Engineer: The target is a PilZ domain-containing protein from Pseudomonadaceae: MNERRKLERHHVSSSLEVYDLDSGELLGRVVDLHTEGLMLLSERPIELNRAWALQVNLPMTLNGVSEFMLDAESRWHRESMAGGQYWTGLQFTHLPDESRRCIERMVSSR

The starting binder is a nanobody: EVQLVESGGGLVQPGGSLRLSCAASGFLISDSYMHWVRQAPGKGLEWIGRIDDKGSTLYAPSLKSLVTISRDNSKNTLYLQMNSLRAEDTATYYCVRLGSYNDDDPPDHWGQGTTVTVSS

Predicted complex (target, then binder):
Amino acid sequence: MNERRKLERHHVSSSLEVYDLDSGELLGRVVDLHTEGLMLLSERPIELNRAWALQVNLPMTLNGVSEFMLDAESRWHRESMAGGQYWTGLQFTHLPDESRRCIERMVSSR
Amino acid sequence: EVQLVESGGGLVQPGGSLRLSCAASGFLISDSYMHWVRQAPGKGLEWIGRIDDKGSTLYAPSLKSLVTISRDNSKNTLYLQMNSLRAEDTATYYCVRLGSYNDDDPPDHWGQGTTVTVSS
């Protein structure tokens, strides 16, 4: 069991926000989600081939859960054509069972 | 040669609906992760949603009740249905072919965009 403290939640967003647990900073917003990985849209490039401990904040509570944690590795990024924003692909390296169930509920049909 | 061509934009009144099309060539939409994004004047990109290679959709939570992404694989065409349009939906809309989270060489193919103006 990971003993890492979770980040205190100070606001609710209409999007799935992703925070770096080590720095507490917003990393980006989810733009694709699978049980094996996710993609982010961010305001700055995300360092590649790096391990991240992440907290994903939900826009609503699902079965008493408003956030979930995971570990992932950043695999690639692309600067958007408009500039100033970036797409990043992250592959999960550890996905707790509670987080997996949360993702499965969100990505199942609809 | 890969091409994406958006169409269907225009002037529409608040409360109206609009369907955008994106005709693809040079690759199969049925094998691709396809996205809709938009850019309002003076703003950054806003992701609307995507349809994956299995036909599964995922939407920005704030837009989920207002938009629908679909495709017609026989026409190699992606669609965006937008309902209950408001002034803040004024933007240039792009269809985009992107990779998945684990792609070694992810595509980044964009159309030229189609402009939607919502004005009374």
């Amino acid at each position: 069991m990971n003993e890492r403290r979770k980040l205190e939640r100070h606001h609710v967003s209409s999007s799935l926000e992703v925070y770096d647990l080590d720095s507490g900073e917003l990393l980006g917003r989810v733009v694709d989600l699978h049980t094996e990985g996710l993609m982010l849209l961010s305001e700055r490039p995300i360092e590649l081939n790096r391990a991240w401990a992440l907290q994903v904040n939900l826009p609503m509570t699902l079965n008493g859960v408003s956030e979930f944690m995971l570990d992932a590795e950043s695999r690639w990024h692309r600067e958007s054509m408009a500039g100033g924003q970036y797409w990043t692909g992250l592959q999960f390296t550890h996905l707790p069972d509670e987080s997996r169930r949360c993702i499965e509920r969100m990505v199942s049909s609809r | 040669e890969v091409q994406l061509v958006e169409s269907g934009g225009g002037l529409v009144q608040p409360g109206g609906s609009l369907r955008l099309s994106c005709a693809a060539s040079g690759f199969l939409i049925s094998d691709s992760y396809m996205h809709w994004v938009r850019q309002a004047p003076g703003k950054g990109l806003e992701w609307i949603g995507r349809i994956d290679d299995k036909g599964s959709t995922l939407y920005a939570p704030s837009l989920k009740s207002l938009v629908t992404i679909s495709r017609d694989n026989s026409k190699n065409t992606l669609y965006l249905q937008m309902n209950s349009l408001r002034a803040e939906d004024t933007a240039t809309y792009y269809c985009v072919r992107l990779g998945s989270y684990n792609d070694d060489d992810p595509p980044d193919h964009w159309g030229q965009g189609t402009t939607v103006t919502v004005s009374s």

Where do they meet?

Analyst: Nothing here is measured; structures and binding effects are all computed. The site spans target strands bearing D32, H34, M39, W76, R78 and W87, plus nearby loops and a helix. Numbering is sequential along each chain, with no antibody scheme.

Engineer: With that nanobody as the working design, is mutant L58A/S100G/P106G a stronger binder or a weaker one?

Analyst: A far weaker one, by prediction. In CDR2, L58 originally rests against target D32 and L33, while CDR3's S100 and P106 make backbone hydrogen bonds to target W76 and R78, respectively. Alanine offers less surface and glycines may loosen the loop, but the mutant cannot be placed reliably.

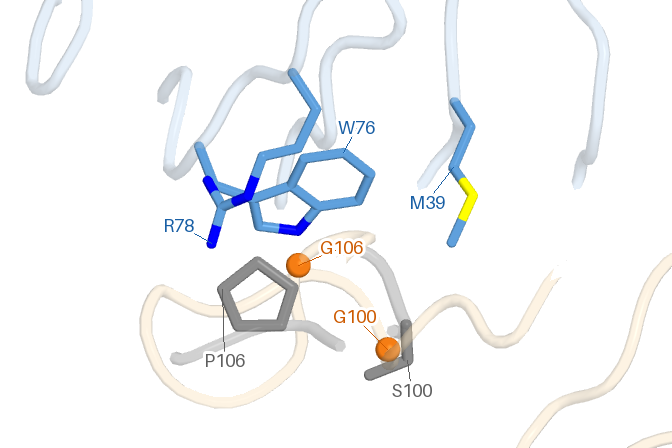
P106G and S100G near target M39, W76 and R78, with old side chains gray, new ones orange and target residues blue. Each close-up shows one of several predicted models, with close polar atoms joined by dashes; the text follows the consensus of the predictions, so the two can differ.

Engineer: What does R50S/S100N do to affinity?

Analyst: It reduces predicted affinity. The salt bridge from CDR2's R50 to target D32 becomes a serine hydrogen bond, while N100 keeps the backbone bond to target W76. Losing the charge pair is a plausible cause, though neither edit is isolated.

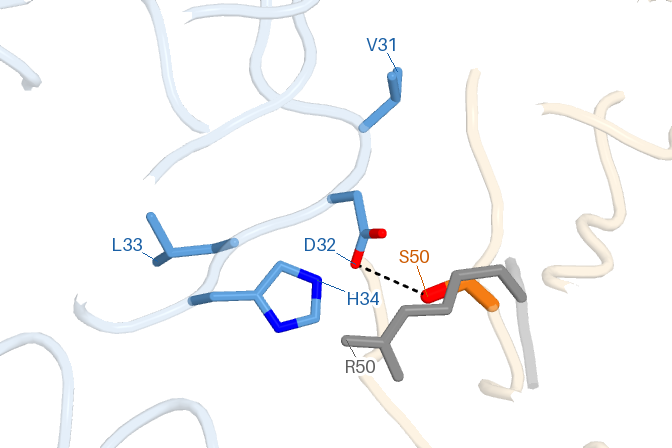
R50S near target V31, D32, L33 and H34.

Engineer: Would R50L/S100G strengthen the grip?

Analyst: No, the modelled grip weakens greatly, and no dependable complex emerges. Leucine cannot pair with the charge of target D32, and glycine may make CDR3 too flexible.

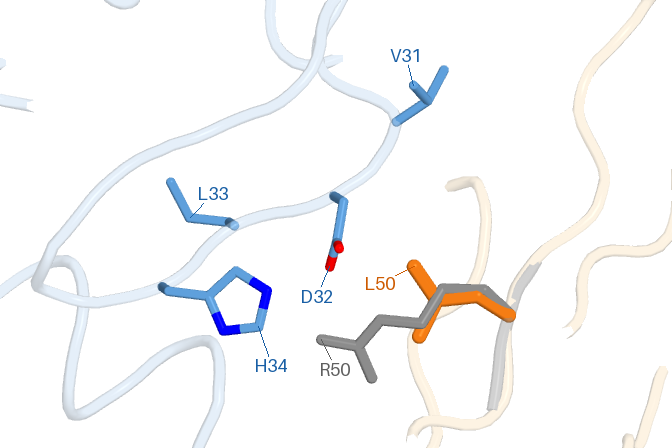
R50L overlaid on the working design's pose, near target D32 and H34.

Engineer: Does R50Y/P106T enhance binding?

Analyst: No, predicted binding drops sharply. The new contacts are uncertain, but tyrosine lacks the charge that complements target D32, and threonine replaces a ring lying against target W76 and R78.

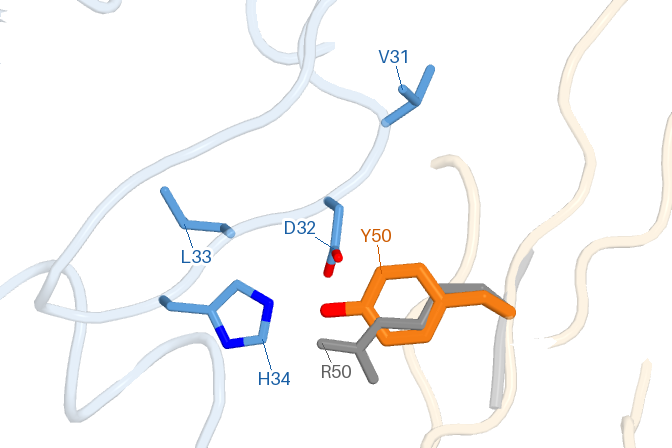
R50Y overlaid on the working design's pose, beside target V31 through H34.

Engineer: Is binding enhanced by R50E/Y101F/D103Y?

Analyst: No, it is predicted to be greatly diminished, with no trustworthy arrangement. Glutamate may repel target D32. In CDR3, Y101 loses its hydroxyl and D103, which only grazes target W76, becomes bulky; their contributions cannot be separated.

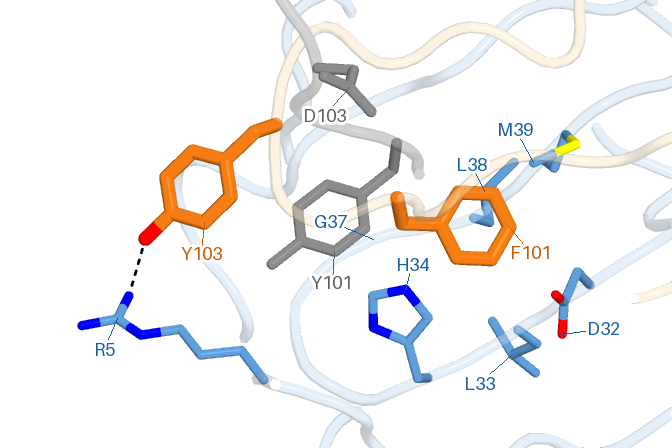
Y101F and D103Y with target D32, H34, G37, L38 and M39.

Engineer: Should L98F/P106D count as a gain-of-binding mutant?

Analyst: No, it shows a large computed loss, and its placement is unresolved. In CDR3, L98 normally fits against target M39 and W87, where phenylalanine might crowd. Aspartate may also be a poor substitute for proline against target W76.

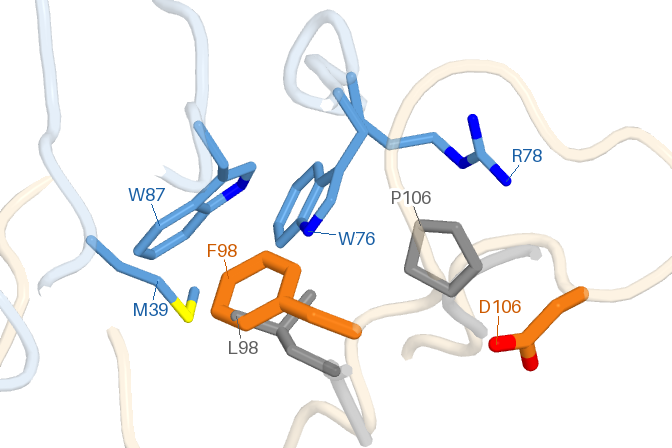
L98F/P106D overlaid on the working design's pose, with target M39, W76, R78 and W87.

Engineer: Does D108P make a stronger binder or a weaker one?

Analyst: A weaker one, in the model. This CDR3 position still touches target R78 and adds target W87, but framework contacts shift, and binder L45 loses its backbone bond to target Q85. Proline's rigidity or the missing charge could be responsible.

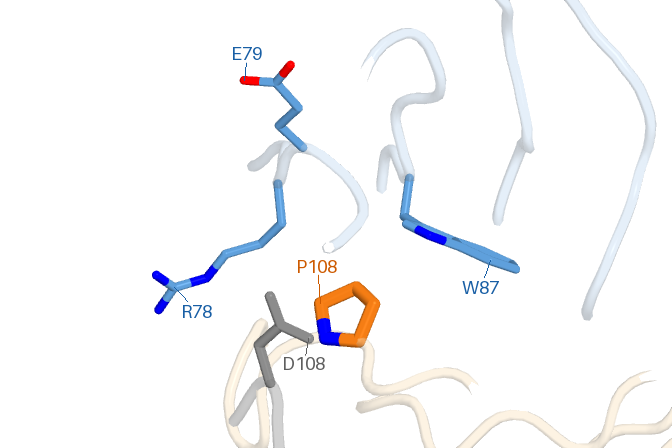
D108P near target R78, E79 and W87.

Engineer: What does R50Y/L58N/D103T do to affinity?

Analyst: It greatly reduces expected affinity, leaving no credible binding geometry. The salt bridge to target D32 is again impossible, and a polar residue replaces the leucine beside target L33. Each mutant lacking R50 fares worse, suggesting its charge matters, although each carries other edits.

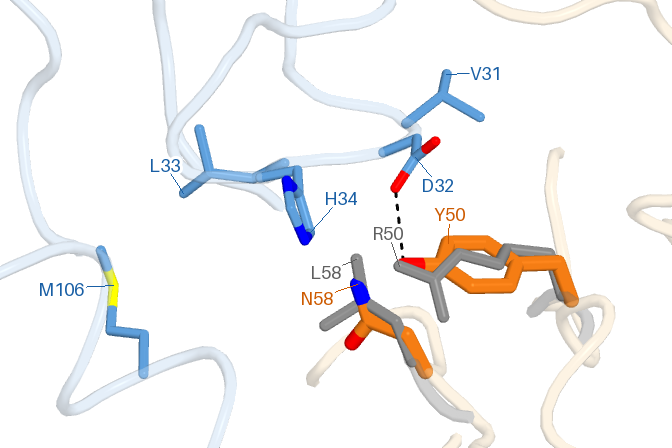
R50Y and L58N near target D32, L33 and M106.

Engineer: Would Y33I/S100H/D104N strengthen the grip?

Analyst: No, predicted binding stays roughly where it was. In CDR1, isoleucine gives up tyrosine's contact with target H34 and just brushes target D32. Binder H100 keeps the backbone bond to target W76, and position 104 remains unengaged. New contacts with target S109 and R110 may offset the loss.

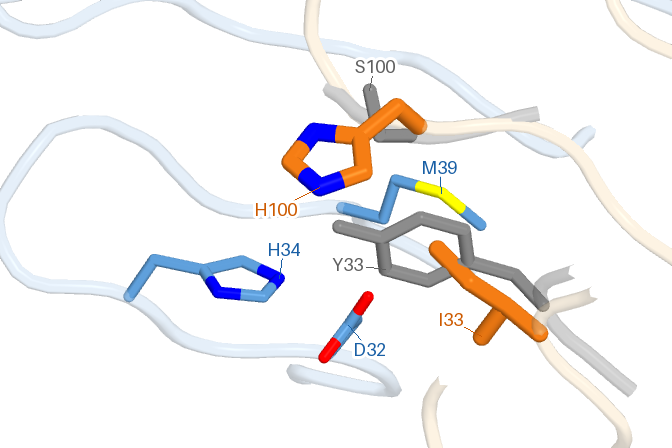
S100H and Y33I near target D32, H34 and M39.

Engineer: Does L58F enhance binding?

Analyst: No, modelled binding is about the same. Phenylalanine keeps leucine's contacts and also reaches target V30 and V107, without evident benefit. The working design is still the starting nanobody.

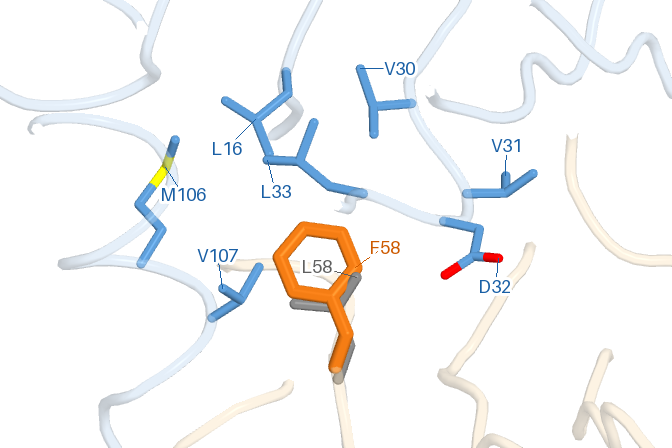
L58F among target V30, D32, L33 and V107.

Engineer: Is binding enhanced by Y101W?

Analyst: Yes, predicted binding is enhanced, and this becomes the working design. Tyrosine sits against target H34, E36, G37, L38, L90 and Q91, with a backbone bond to target W76. Tryptophan retains these, reaches target M39 and adds a backbone hydrogen bond to target D32. Its larger ring probably fills this patch better.

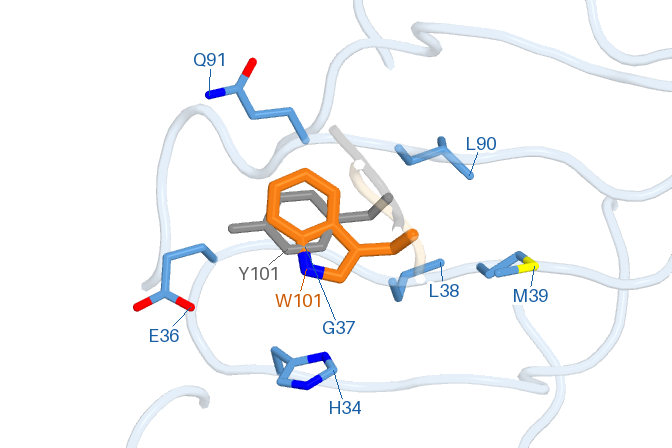
Y101W among target H34, E36, G37, L38, M39, L90 and Q91.

Engineer: Should adding Y33W count as a gain in binding?

Analyst: No, it brings a large predicted loss. Binder Y33 now only skims target D32 and H34, whereas tryptophan presses against that aspartate. Bulk beside the acid may be unfavorable, but the contacts do not explain so large a drop.

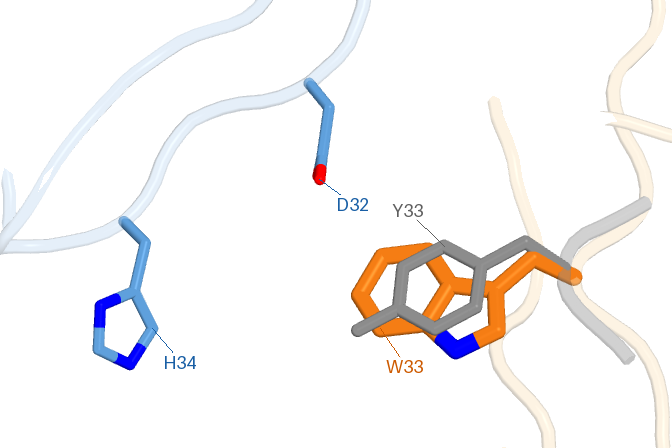
Y33W beside target D32 and H34.

Engineer: Is T57L/V96I stronger or weaker than the working design?

Analyst: Stronger, by prediction, so both edits carry forward. At CDR3's base, isoleucine turns a glancing touch on target W87 into packing. In CDR2, position 57 stays peripheral, shifting from target S109 and R110 toward V107 and S108. Added hydrophobic surface may help, but neither edit can take sole credit.

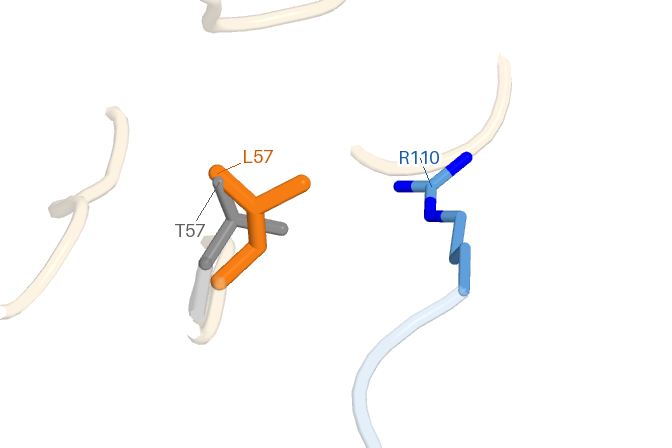
T57L near target R110.

Engineer: What does L98V/S100H do to affinity?

Analyst: It sharply reduces computed affinity. Valine keeps contact with target W87 but loses target M39, while position 100 makes only faint contacts before and after. Since S100H also appears in a neutral mutant, shortening L98 is the likelier cause, though the backgrounds differ.

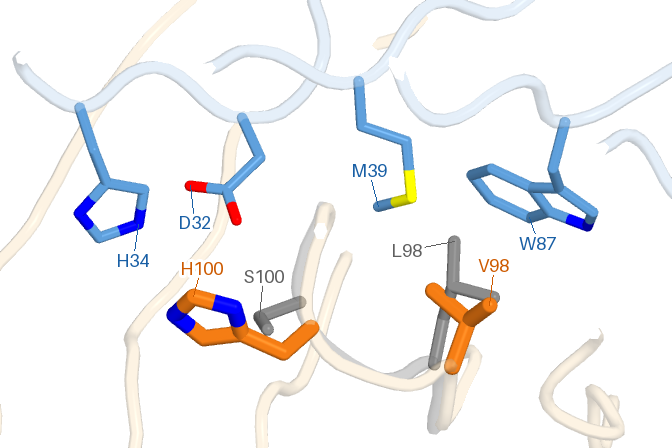
L98V/S100H near target D32, H34, M39 and W87.

Engineer: Would D108E strengthen the grip?

Analyst: No, the predicted grip hardly changes, so the working design stands. Both acids nestle against target S80, M81 and W87, hydrogen bonding to that tryptophan and to the methionine's backbone. Extra length alone brings no clear advantage.

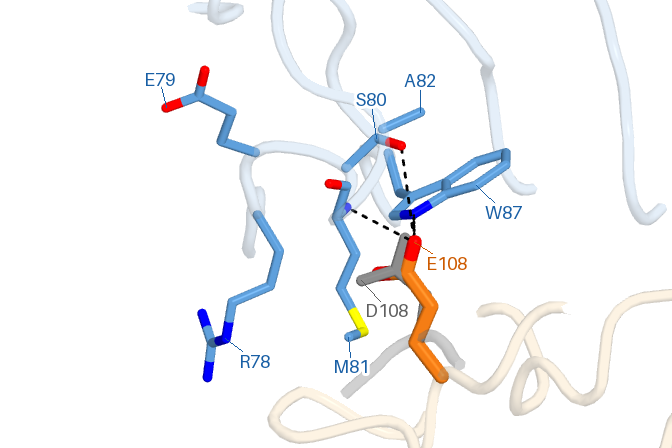
D108E near target R78, S80, M81 and W87.

Engineer: Does D104P/P106A/D108E enhance binding?

Analyst: Yes, it enhances predicted binding, and all three edits are kept. Where D104 has no stable contact, proline lies against target W76 and makes a backbone bond to target R78. A106 loses the contact with target W76 but retains its own backbone bond to target R78, with which E108 now forms a salt bridge. Binder D103 and D105 lose their backbone bonds to the target. Because D108E alone is neutral, the gain probably depends on reshaping the loop.

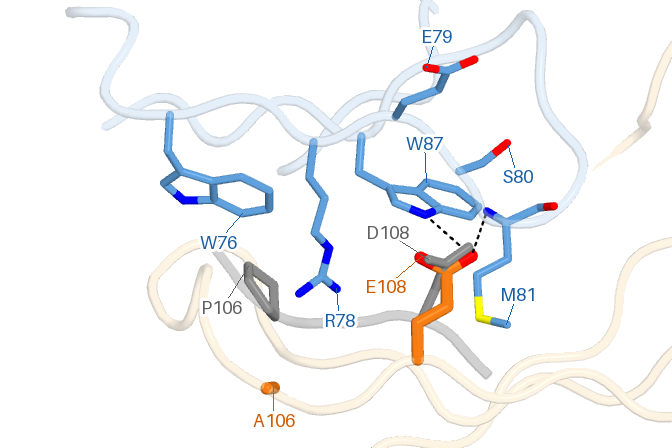
D108E and P106A near target W76, R78, S80, M81 and W87.

Engineer: Which design is best overall?

Analyst: T57L/V96I/Y101W/D104P/P106A/D108E, predicted to bind far better than the start, with a confidently modelled interface: EVQLVESGGGLVQPGGSLRLSCAASGFLISDSYMHWVRQAPGKGLEWIGRIDDKGSLLYAPSLKSLVTISRDNSKNTLYLQMNSLRAEDTATYYCIRLGSWNDPDAPEHWGQGTTVTVSS

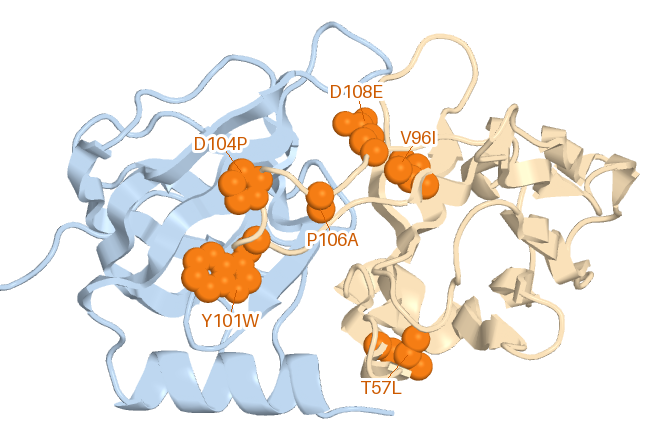
The final complex, with the target pale blue, the binder pale orange and side chains that differ from the start as orange spheres.

Engineer: What does this target want from a binder?

Analyst: The predictions favor tryptophan at binder 101 against the target patch around H34 and M39, arginine at 50 opposite target D32, and leucine at 98 spanning target M39 and W87. They favor binder P104, A106 and E108 together around target R78, and L57 with I96 as a pair. Position 58 accepts leucine or phenylalanine, while framework residues 60 to 63 cover the target loop around S14.

They argue against tryptophan at 33 and proline at 108. Less certainly, because those edits come in combinations, they discourage removing the positive charge at 50, resizing 98 or putting glycines into CDR3.